# A nanobody against the protein component of ribonuclease P

The surface covered by this nanobody lay across a strand, neighbouring loops and the C-terminal helix of the ribonuclease P protein component from Flavobacteriaceae. All structures and changes in binding described here came from computational prediction, and none was observed experimentally.

Target sequence: MNYRFPKEEKLKSKKCVELLFSEGAAVTKFPLRLVFIATDLPKNVPVQAGVSVAKRRFKKAVTRNHIKRLMREAYRLHKNEVFNRISTSYAFMFLYIGKQEPTFEEIDASMTRLLEKFIEKIDATNTLEN

Starting nanobody: QVQLVESGGGSVQAGGSLRLSCAASGVISKIARMGWFRQAPGKQREFVAAINIKYGNTYYADSVKGRFTITRDNAKNTMYLQMDSLKPEDTAVYYCNAVRFKRGWRVKQYWGQGTQVTVSS

Folding the sequences together gives this model.
Amino acid sequence: MNYRFPKEEKLKSKKCVELLFSEGAAVTKFPLRLVFIATDLPKNVPVQAGVSVAKRRFKKAVTRNHIKRLMREAYRLHKNEVFNRISTSYAFMFLYIGKQEPTFEEIDASMTRLLEKFIEKIDATNTLEN
Amino acid sequence: QVQLVESGGGSVQAGGSLRLSCAASGVISKIARMGWFRQAPGKQREFVAAINIKYGNTYYADSVKGRFTITRDNAKNTMYLQMDSLKPEDTAVYYCNAVRFKRGWRVKQYWGQGTQVTVSS
Repeated sequence: MNYRFPKEEKLKSKKCVELLFSEGAAVTKFPLRLVFIATDLPKNVPVQAGVSVAKRRFKKAVTRNHIKRLMREAYRLHKNEVFNRISTSYAFMFLYIGKQEPTFEEIDASMTRLLEKFIEKIDATNTLEN
Repeated sequence: QVQLVESGGGSVQAGGSLRLSCAASGVISKIARMGWFRQAPGKQREFVAAINIKYGNTYYADSVKGRFTITRDNAKNTMYLQMDSLKPEDTAVYYCNAVRFKRGWRVKQYWGQGTQVTVSS
């Protein structure tokens, strides 16, 4: 199992991020939300993912960066459950929507269920369109 | 309307090789991605390999990296999976898959009927 989160798996394109928020779908498992689109990626990866923590909710950069690190750690441990199931490439943006600084355990449990919800959503919709 | 037909499955001993083919026909101009999935008895269908039609880039499941190679012949609209160093755990029905992007997060998928690969120890 590859548990790394290398540079080529990180979402950097501003245009792609704009499309995520204008045309994307979402799944939620508090304190996380995942926004996603299906899209071509120019790298040899099935997903490019980013994380976001709003400045309005957490004013100190140290706190935001800590939450982002926890989200990335949880993602890299569970991403292969998604990579093994998807038939096309996606852009992901994970949002922290909690009001308090989380523990890793809270983030990890939420990430696990959030990714399950993502798979359920794409399976239900894409099955109907087959 | 896209039809996918797999071929090249069979039985081999561990360490052997097979080459799968997937011929695509019908309205294929909008297909963005082709790939292979496999399903062993009692298990969920799992991703094996994919190739992006526009860019040519490839992606492999970790369990097959370095052993399997996906390629495509644009002139024949045929995708291939070269499977080397086969192991008993590679035993499964292999399905060809093609994907067209629609809007946002939605896609249209097409599946072949599958071809059996059996690897004996």

Residues are numbered sequentially along each chain, without an antibody numbering scheme. Each variant was built on, and compared with, the best design up to that point, called the incumbent.

## CDR3 and its neighbours across the target surface

The first variant combined tyrosine 59 to tryptophan in CDR2 with lysine 102 to leucine and valine 107 to leucine in CDR3, and was predicted to be severely damaging. Tyr59 had rested on target residues Asn44 to Pro46 and Val107 on the target's Asn126, while Lys102 had no stable partner. Extra bulk may have interfered, but no reliable complex emerged to show it.

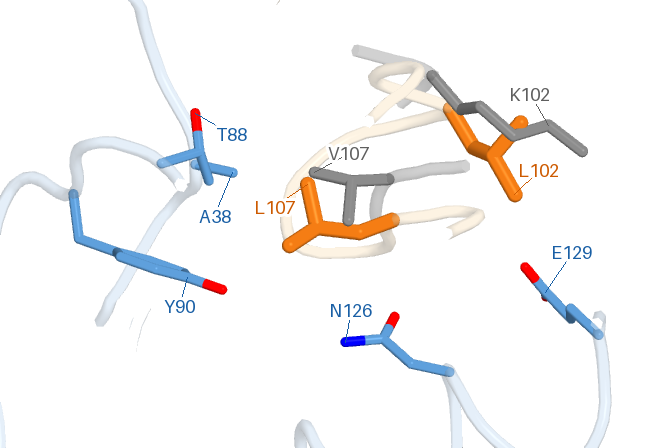
Valine 107 to leucine and lysine 102 to leucine near target Thr88, Asn126 and Glu129, with old side chains gray, new ones orange and target residues blue. Here and below, any dashes link polar atoms that lie close in one sampled model; a bond that most other predictions lack is treated as absent in the text.

Alanine 32 to glutamate and arginine 33 to serine in CDR1, with glycine 104 to serine in CDR3, scored below the incumbent. Ser104 added contacts with the target's Glu23 and Ile37, and Ser33 hydrogen-bonded to the backbone of target Ser87 in place of arginine's bond to Ser89. Glu32, however, brought a negative charge beside the target's Asp40, and repulsion may have outweighed the gains.

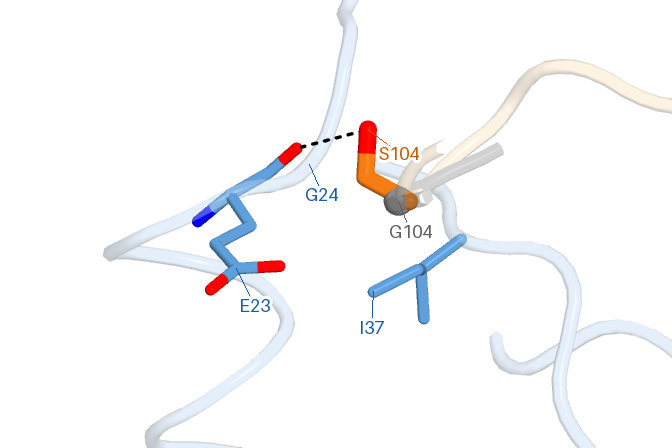
Glycine 104 to serine beside target Glu23, Gly24 and Ile37.

Pairing threonine 58 to alanine with valine 99 to methionine was predicted to be highly damaging. The backbone of Thr58 had bonded to target Asn44, and Val99 had sat against target Ser87 and Thr88. Alanine keeps those backbone groups, making crowding by the long methionine a plausible cause, though the new complex was too uncertain to inspect.

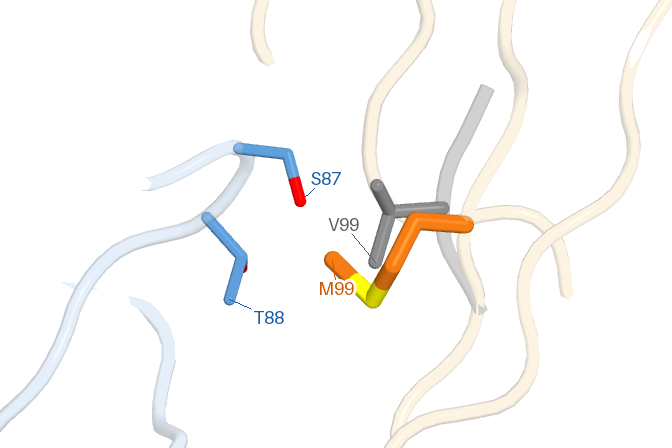
Valine 99 to methionine beside target Ser87 and Thr88.

Tyrosine 59 to isoleucine, asparagine 97 to aspartate and phenylalanine 101 to leucine together scored far below the incumbent. Asn97 had only grazed target Ser87, whereas Phe101 had covered target residues Ala38 to Asp40 and Thr88. Without a dependable structure, the effect of losing the aromatic rings could not be separated from that of adding a charge.

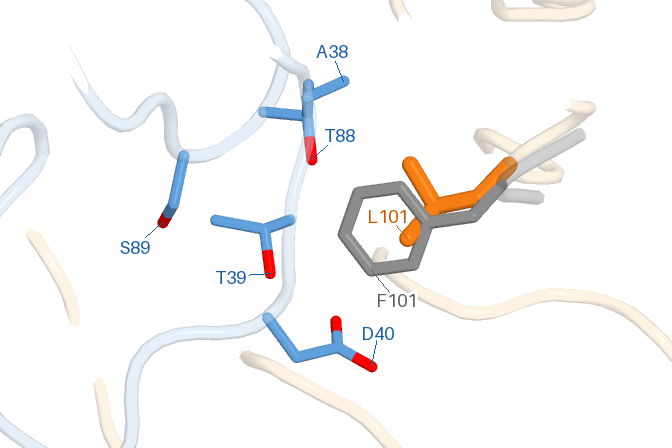
Phenylalanine 101 to leucine among target Ala38, Thr39, Asp40 and Thr88.

## The target's Asp40 and Ser87 loops

Asparagine 57 to leucine in CDR2, with valine 99 to alanine in CDR3, was predicted to be advantageous and became the incumbent. Position 57 traded hydrogen bonds to the backbone of target Leu41 and Lys43 for packing along Pro42 to Asn44. Ala99 touched target Ser87 but no longer Thr88, while the binder's Arg33 gained bonds to the backbone of both. The smaller residue may have let this loop settle differently against the nanobody.

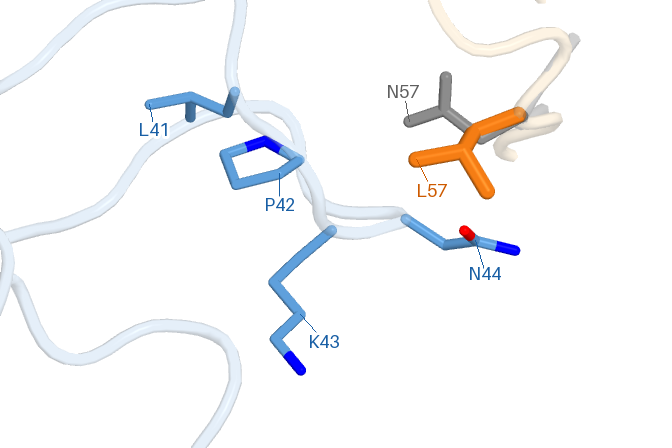
Asparagine 57 to leucine along target Leu41 to Asn44.

A variant with arginine 33 to tryptophan, leucine 57 to valine and arginine 106 to glutamine scored far below the new incumbent. Leu57 had lined the target's Pro42 loop and Arg106 had leaned on target Thr125. No trustworthy pose resulted, but a rigid tryptophan would probably struggle to reproduce the backbone bonds of Arg33.

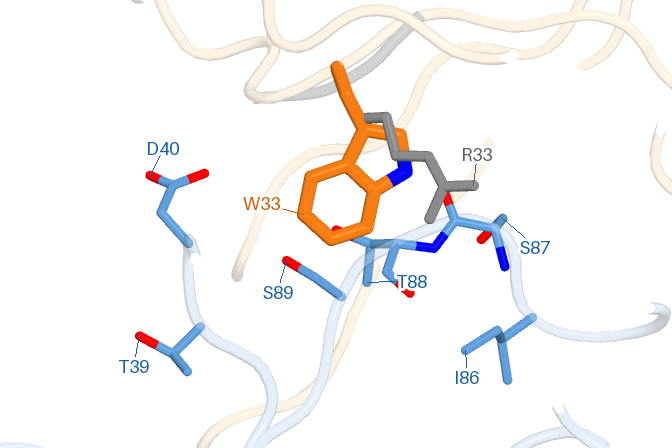
Arginine 33 to tryptophan near target Ile86 to Ser89, with the variant laid onto the earlier design's pose.

Tyrosine 59 to serine, lysine 102 to arginine and glycine 104 to threonine were together predicted to be severely damaging. In the incumbent, Tyr59 touched target Pro46, Lys102 formed a salt bridge with target Glu129, and Gly104 skimmed target Glu23, Ile37 and Ala38. Arginine preserved the charge, so lost packing at 59 or restricted flexibility at 104 seemed likelier causes, although the complex could not be placed reliably.

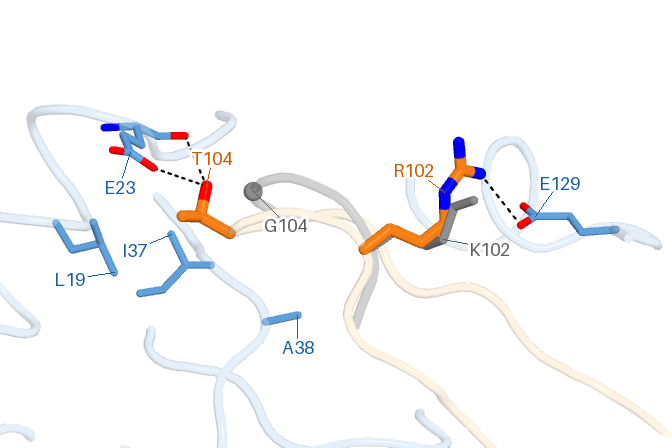
Glycine 104 to threonine and lysine 102 to arginine near target Glu23, Ile37, Ala38 and Glu129.

The combination of arginine 33 to tyrosine, asparagine 97 to leucine and phenylalanine 101 to methionine also scored far below the incumbent, leaving no credible pose. All three original residues had faced target Ser87 or Thr88, and losing the arginine's hydrogen bonds there may again have mattered.

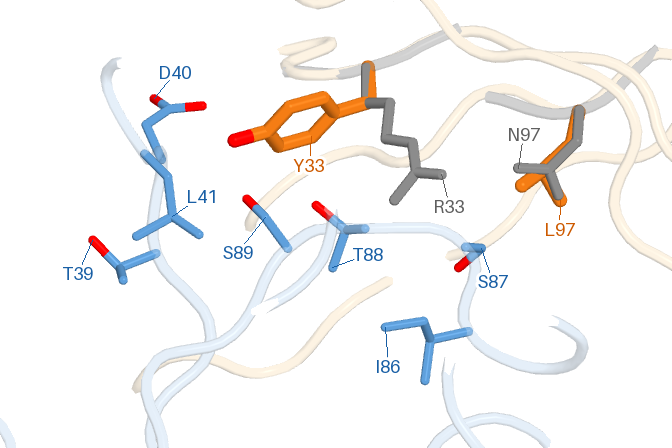
Arginine 33 to tyrosine and asparagine 97 to leucine near target Asp40 and Ile86 to Ser89, with the variant laid onto the earlier design's pose.

## The target's Ala38 patch and C-terminal end

Tyrosine 59 to serine, phenylalanine 101 to valine and arginine 106 to threonine made a variant predicted to be highly damaging. Each shortened a side chain that had touched the target, at Pro46, around Ala38 and at Thr125 respectively. Too much packing may have disappeared at once, though the new arrangement remained unresolved.

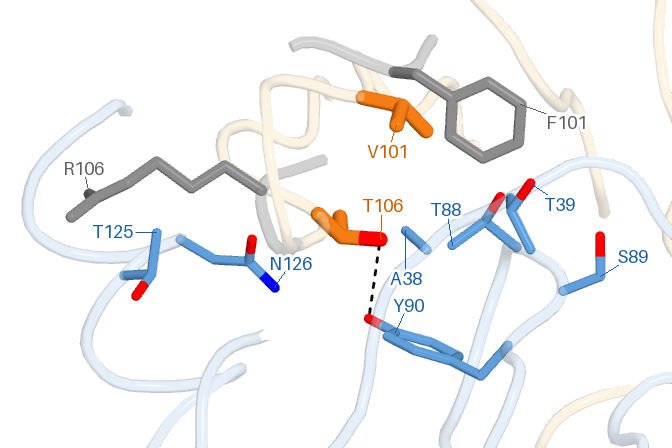
Phenylalanine 101 to valine and arginine 106 to threonine near target Ala38, Thr88 and Thr125.

Leucine 57 to asparagine, phenylalanine 101 to isoleucine and glutamine 109 to asparagine scored above the incumbent and were carried forward alongside Ala99. Asn57 restored its original backbone bonds. Ile101 kept target Ala38, Thr39 and Thr88 but released Asp40, perhaps suiting a hydrophobic group better, and Asn109 still bonded to target Ser87. Contacts were also lost elsewhere, including the binder's Lys102 salt bridge, so they did not readily explain the gain.

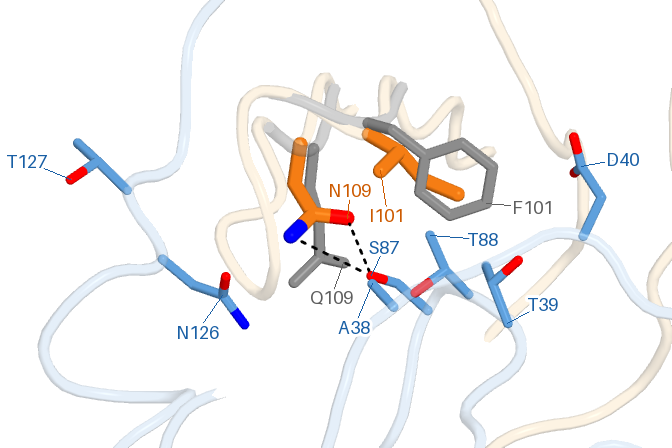
Phenylalanine 101 to isoleucine and glutamine 109 to asparagine near target Ala38, Thr39, Ser87 and Thr88.

Within CDR3, alanine 99 to threonine, isoleucine 101 to leucine and asparagine 109 to glutamine were jointly predicted to be damaging. Leu101 kept the same partners, while Thr99 and Gln109 added bonds to the backbone of target Ser87 and Glu129 respectively. The binder's Arg33 shifted a backbone bond from target Ile86 to Thr88. These contacts offered no clear reason for the decline.

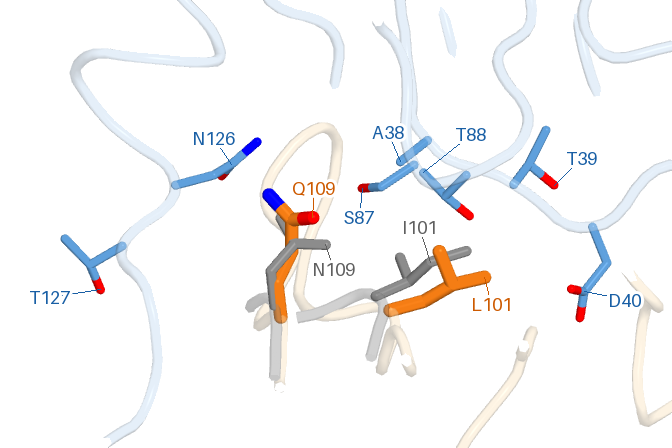
Isoleucine 101 to leucine and asparagine 109 to glutamine near target Ala38, Thr39, Ser87 and Thr88.

## The target's Pro42 loop and the margins of CDR3

Asparagine 57 to lysine, lysine 108 to isoleucine and asparagine 109 to aspartate were predicted to be tolerated, scoring about level with the incumbent, which stayed. Lys57 exchanged backbone bonds for packing along target Pro42 to Asn44. Position 108, previously free, brushed the target's tail, and Asp109 kept the bond to target Ser87, whose hydroxyl can pair with either an amide or a carboxylate.

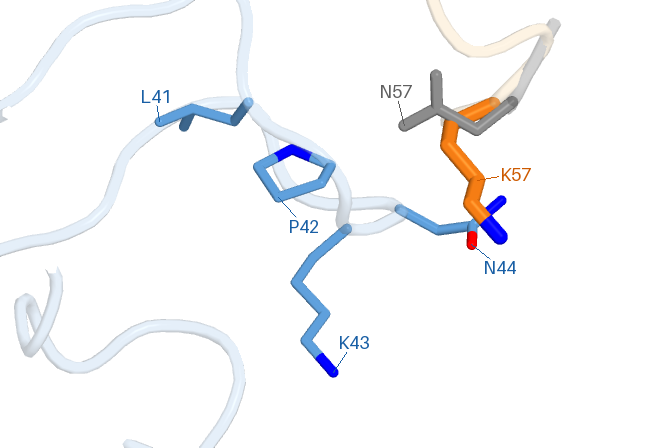
Asparagine 57 to lysine along target Leu41 to Asn44.

Asparagine 57 to valine, tyrosine 59 to leucine and lysine 108 to arginine proved advantageous in the prediction, giving a new incumbent. Val57 gave up the backbone bonds and rested against target Lys43. Leu59 reached target Asn44, Val45 and Pro46, where tyrosine had by then touched only Pro46. Position 108 had no lasting contact before or after, suggesting that the benefit came from nonpolar packing by CDR2.

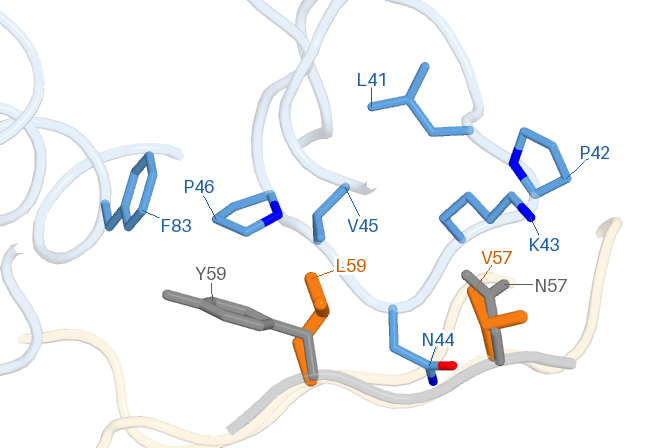
Asparagine 57 to valine and tyrosine 59 to leucine along target Leu41 to Pro46.

With arginine 33 to serine, valine 57 to glutamine and arginine 108 to glutamine, the design scored below the incumbent. Gln57 left target Lys43 for Pro42 and Asn44, bonding to the Pro42 backbone, and Gln108 reached target Glu129. Ser33 kept the backbone bond to target Ser87 but lost arginine's bond to Ile86 and its packing, a likely cost.

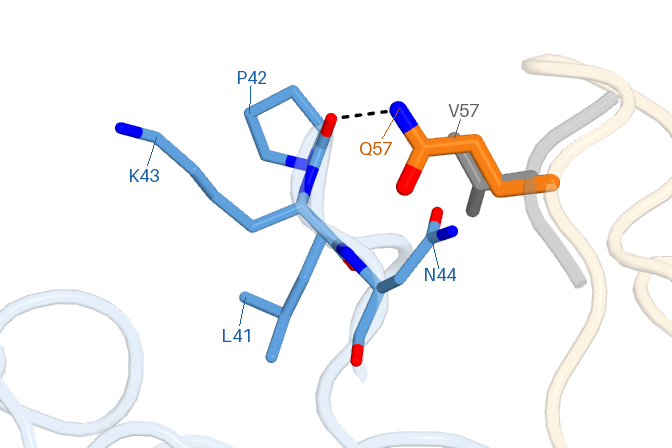
Valine 57 to glutamine beside target Pro42, Lys43 and Asn44.

Valine 107 to leucine with asparagine 109 to glutamine was predicted to be severely damaging. Val107 had sat against target Thr88, and Asn109 had bridged target Ser87 and Asn126. No firm pose remained, but since earlier incumbents had accommodated Gln109, suspicion fell more on the larger Leu107.

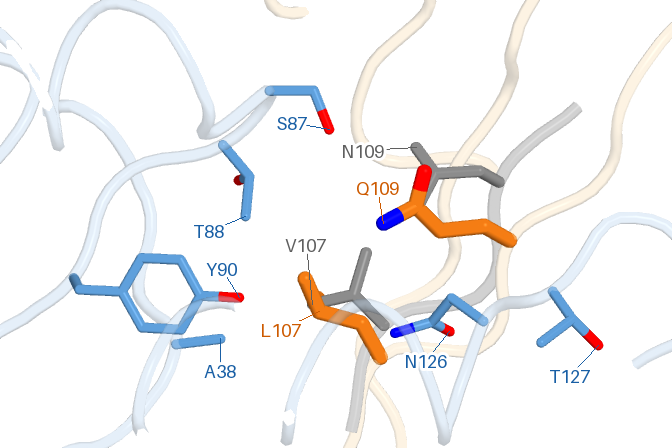
Valine 107 to leucine and asparagine 109 to glutamine near target Ser87, Thr88 and Asn126.

Threonine 58 to asparagine with asparagine 109 to valine was predicted to be tolerated, leaving the incumbent in place. Position 58 lost its backbone bond to target Asn44. Val109 replaced hydrogen bonds to target Ser87 and Asn126 with packing, and a new bond from the binder's Asn97 to target Ser87 may have compensated.

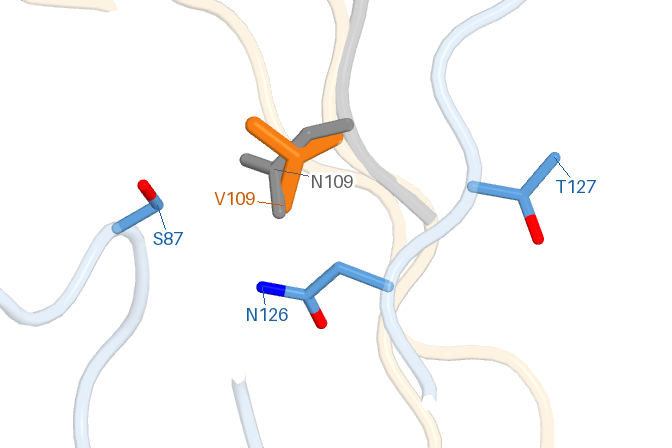
Asparagine 109 to valine beside target Ser87, Asn126 and Thr127.

## The complex as a whole

The best design carried Val57, Leu59, Ala99, Ile101, Arg108 and Asn109. It scored far above the starting nanobody, with a confidently modelled interface.

Final nanobody: QVQLVESGGGSVQAGGSLRLSCAASGVISKIARMGWFRQAPGKQREFVAAINIKYGVTLYADSVKGRFTITRDNAKNTMYLQMDSLKPEDTAVYYCNAARIKRGWRVRNYWGQGTQVTVSS

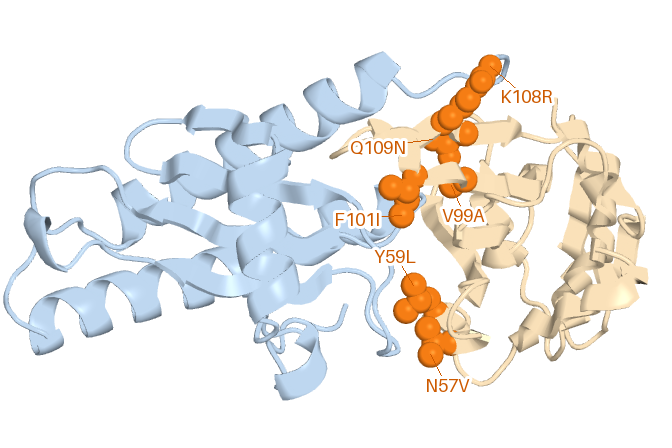
The final complex, with the target pale blue, the binder pale orange and side chains differing from the start as orange spheres.

## What the predictions favored

Replacements always came in groups, so preferences at single positions were inferences. At the target's Ile86 to Thr88, the predictions favored the binder's long, hydrogen-bonding Arg33, a small residue at 99 and a compact one at 109, whether polar or not. They favored isoleucine at 101 against target Ala38 and Thr39, and medium-sized aliphatic residues at 57 and 59 along target Lys43 to Pro46, although 57 accepted varied chemistry.

Unchanged binder residues supplied further support, though their importance went untested. Trp105 lay against target Ala25, Phe36, Lys121 and Thr125, Asn52 and Tyr55 met target Asp40, and framework residues Phe47, Asp62 and Trp111 engaged target Asn84, Asn2 and Leu128 respectively.

The predictions argued against replacing the binder's Arg33 or Gly104, shortening Arg106, enlarging Val107, putting a long side chain at 99, serine or tryptophan at 59, or an acidic residue beside the target's Asp40.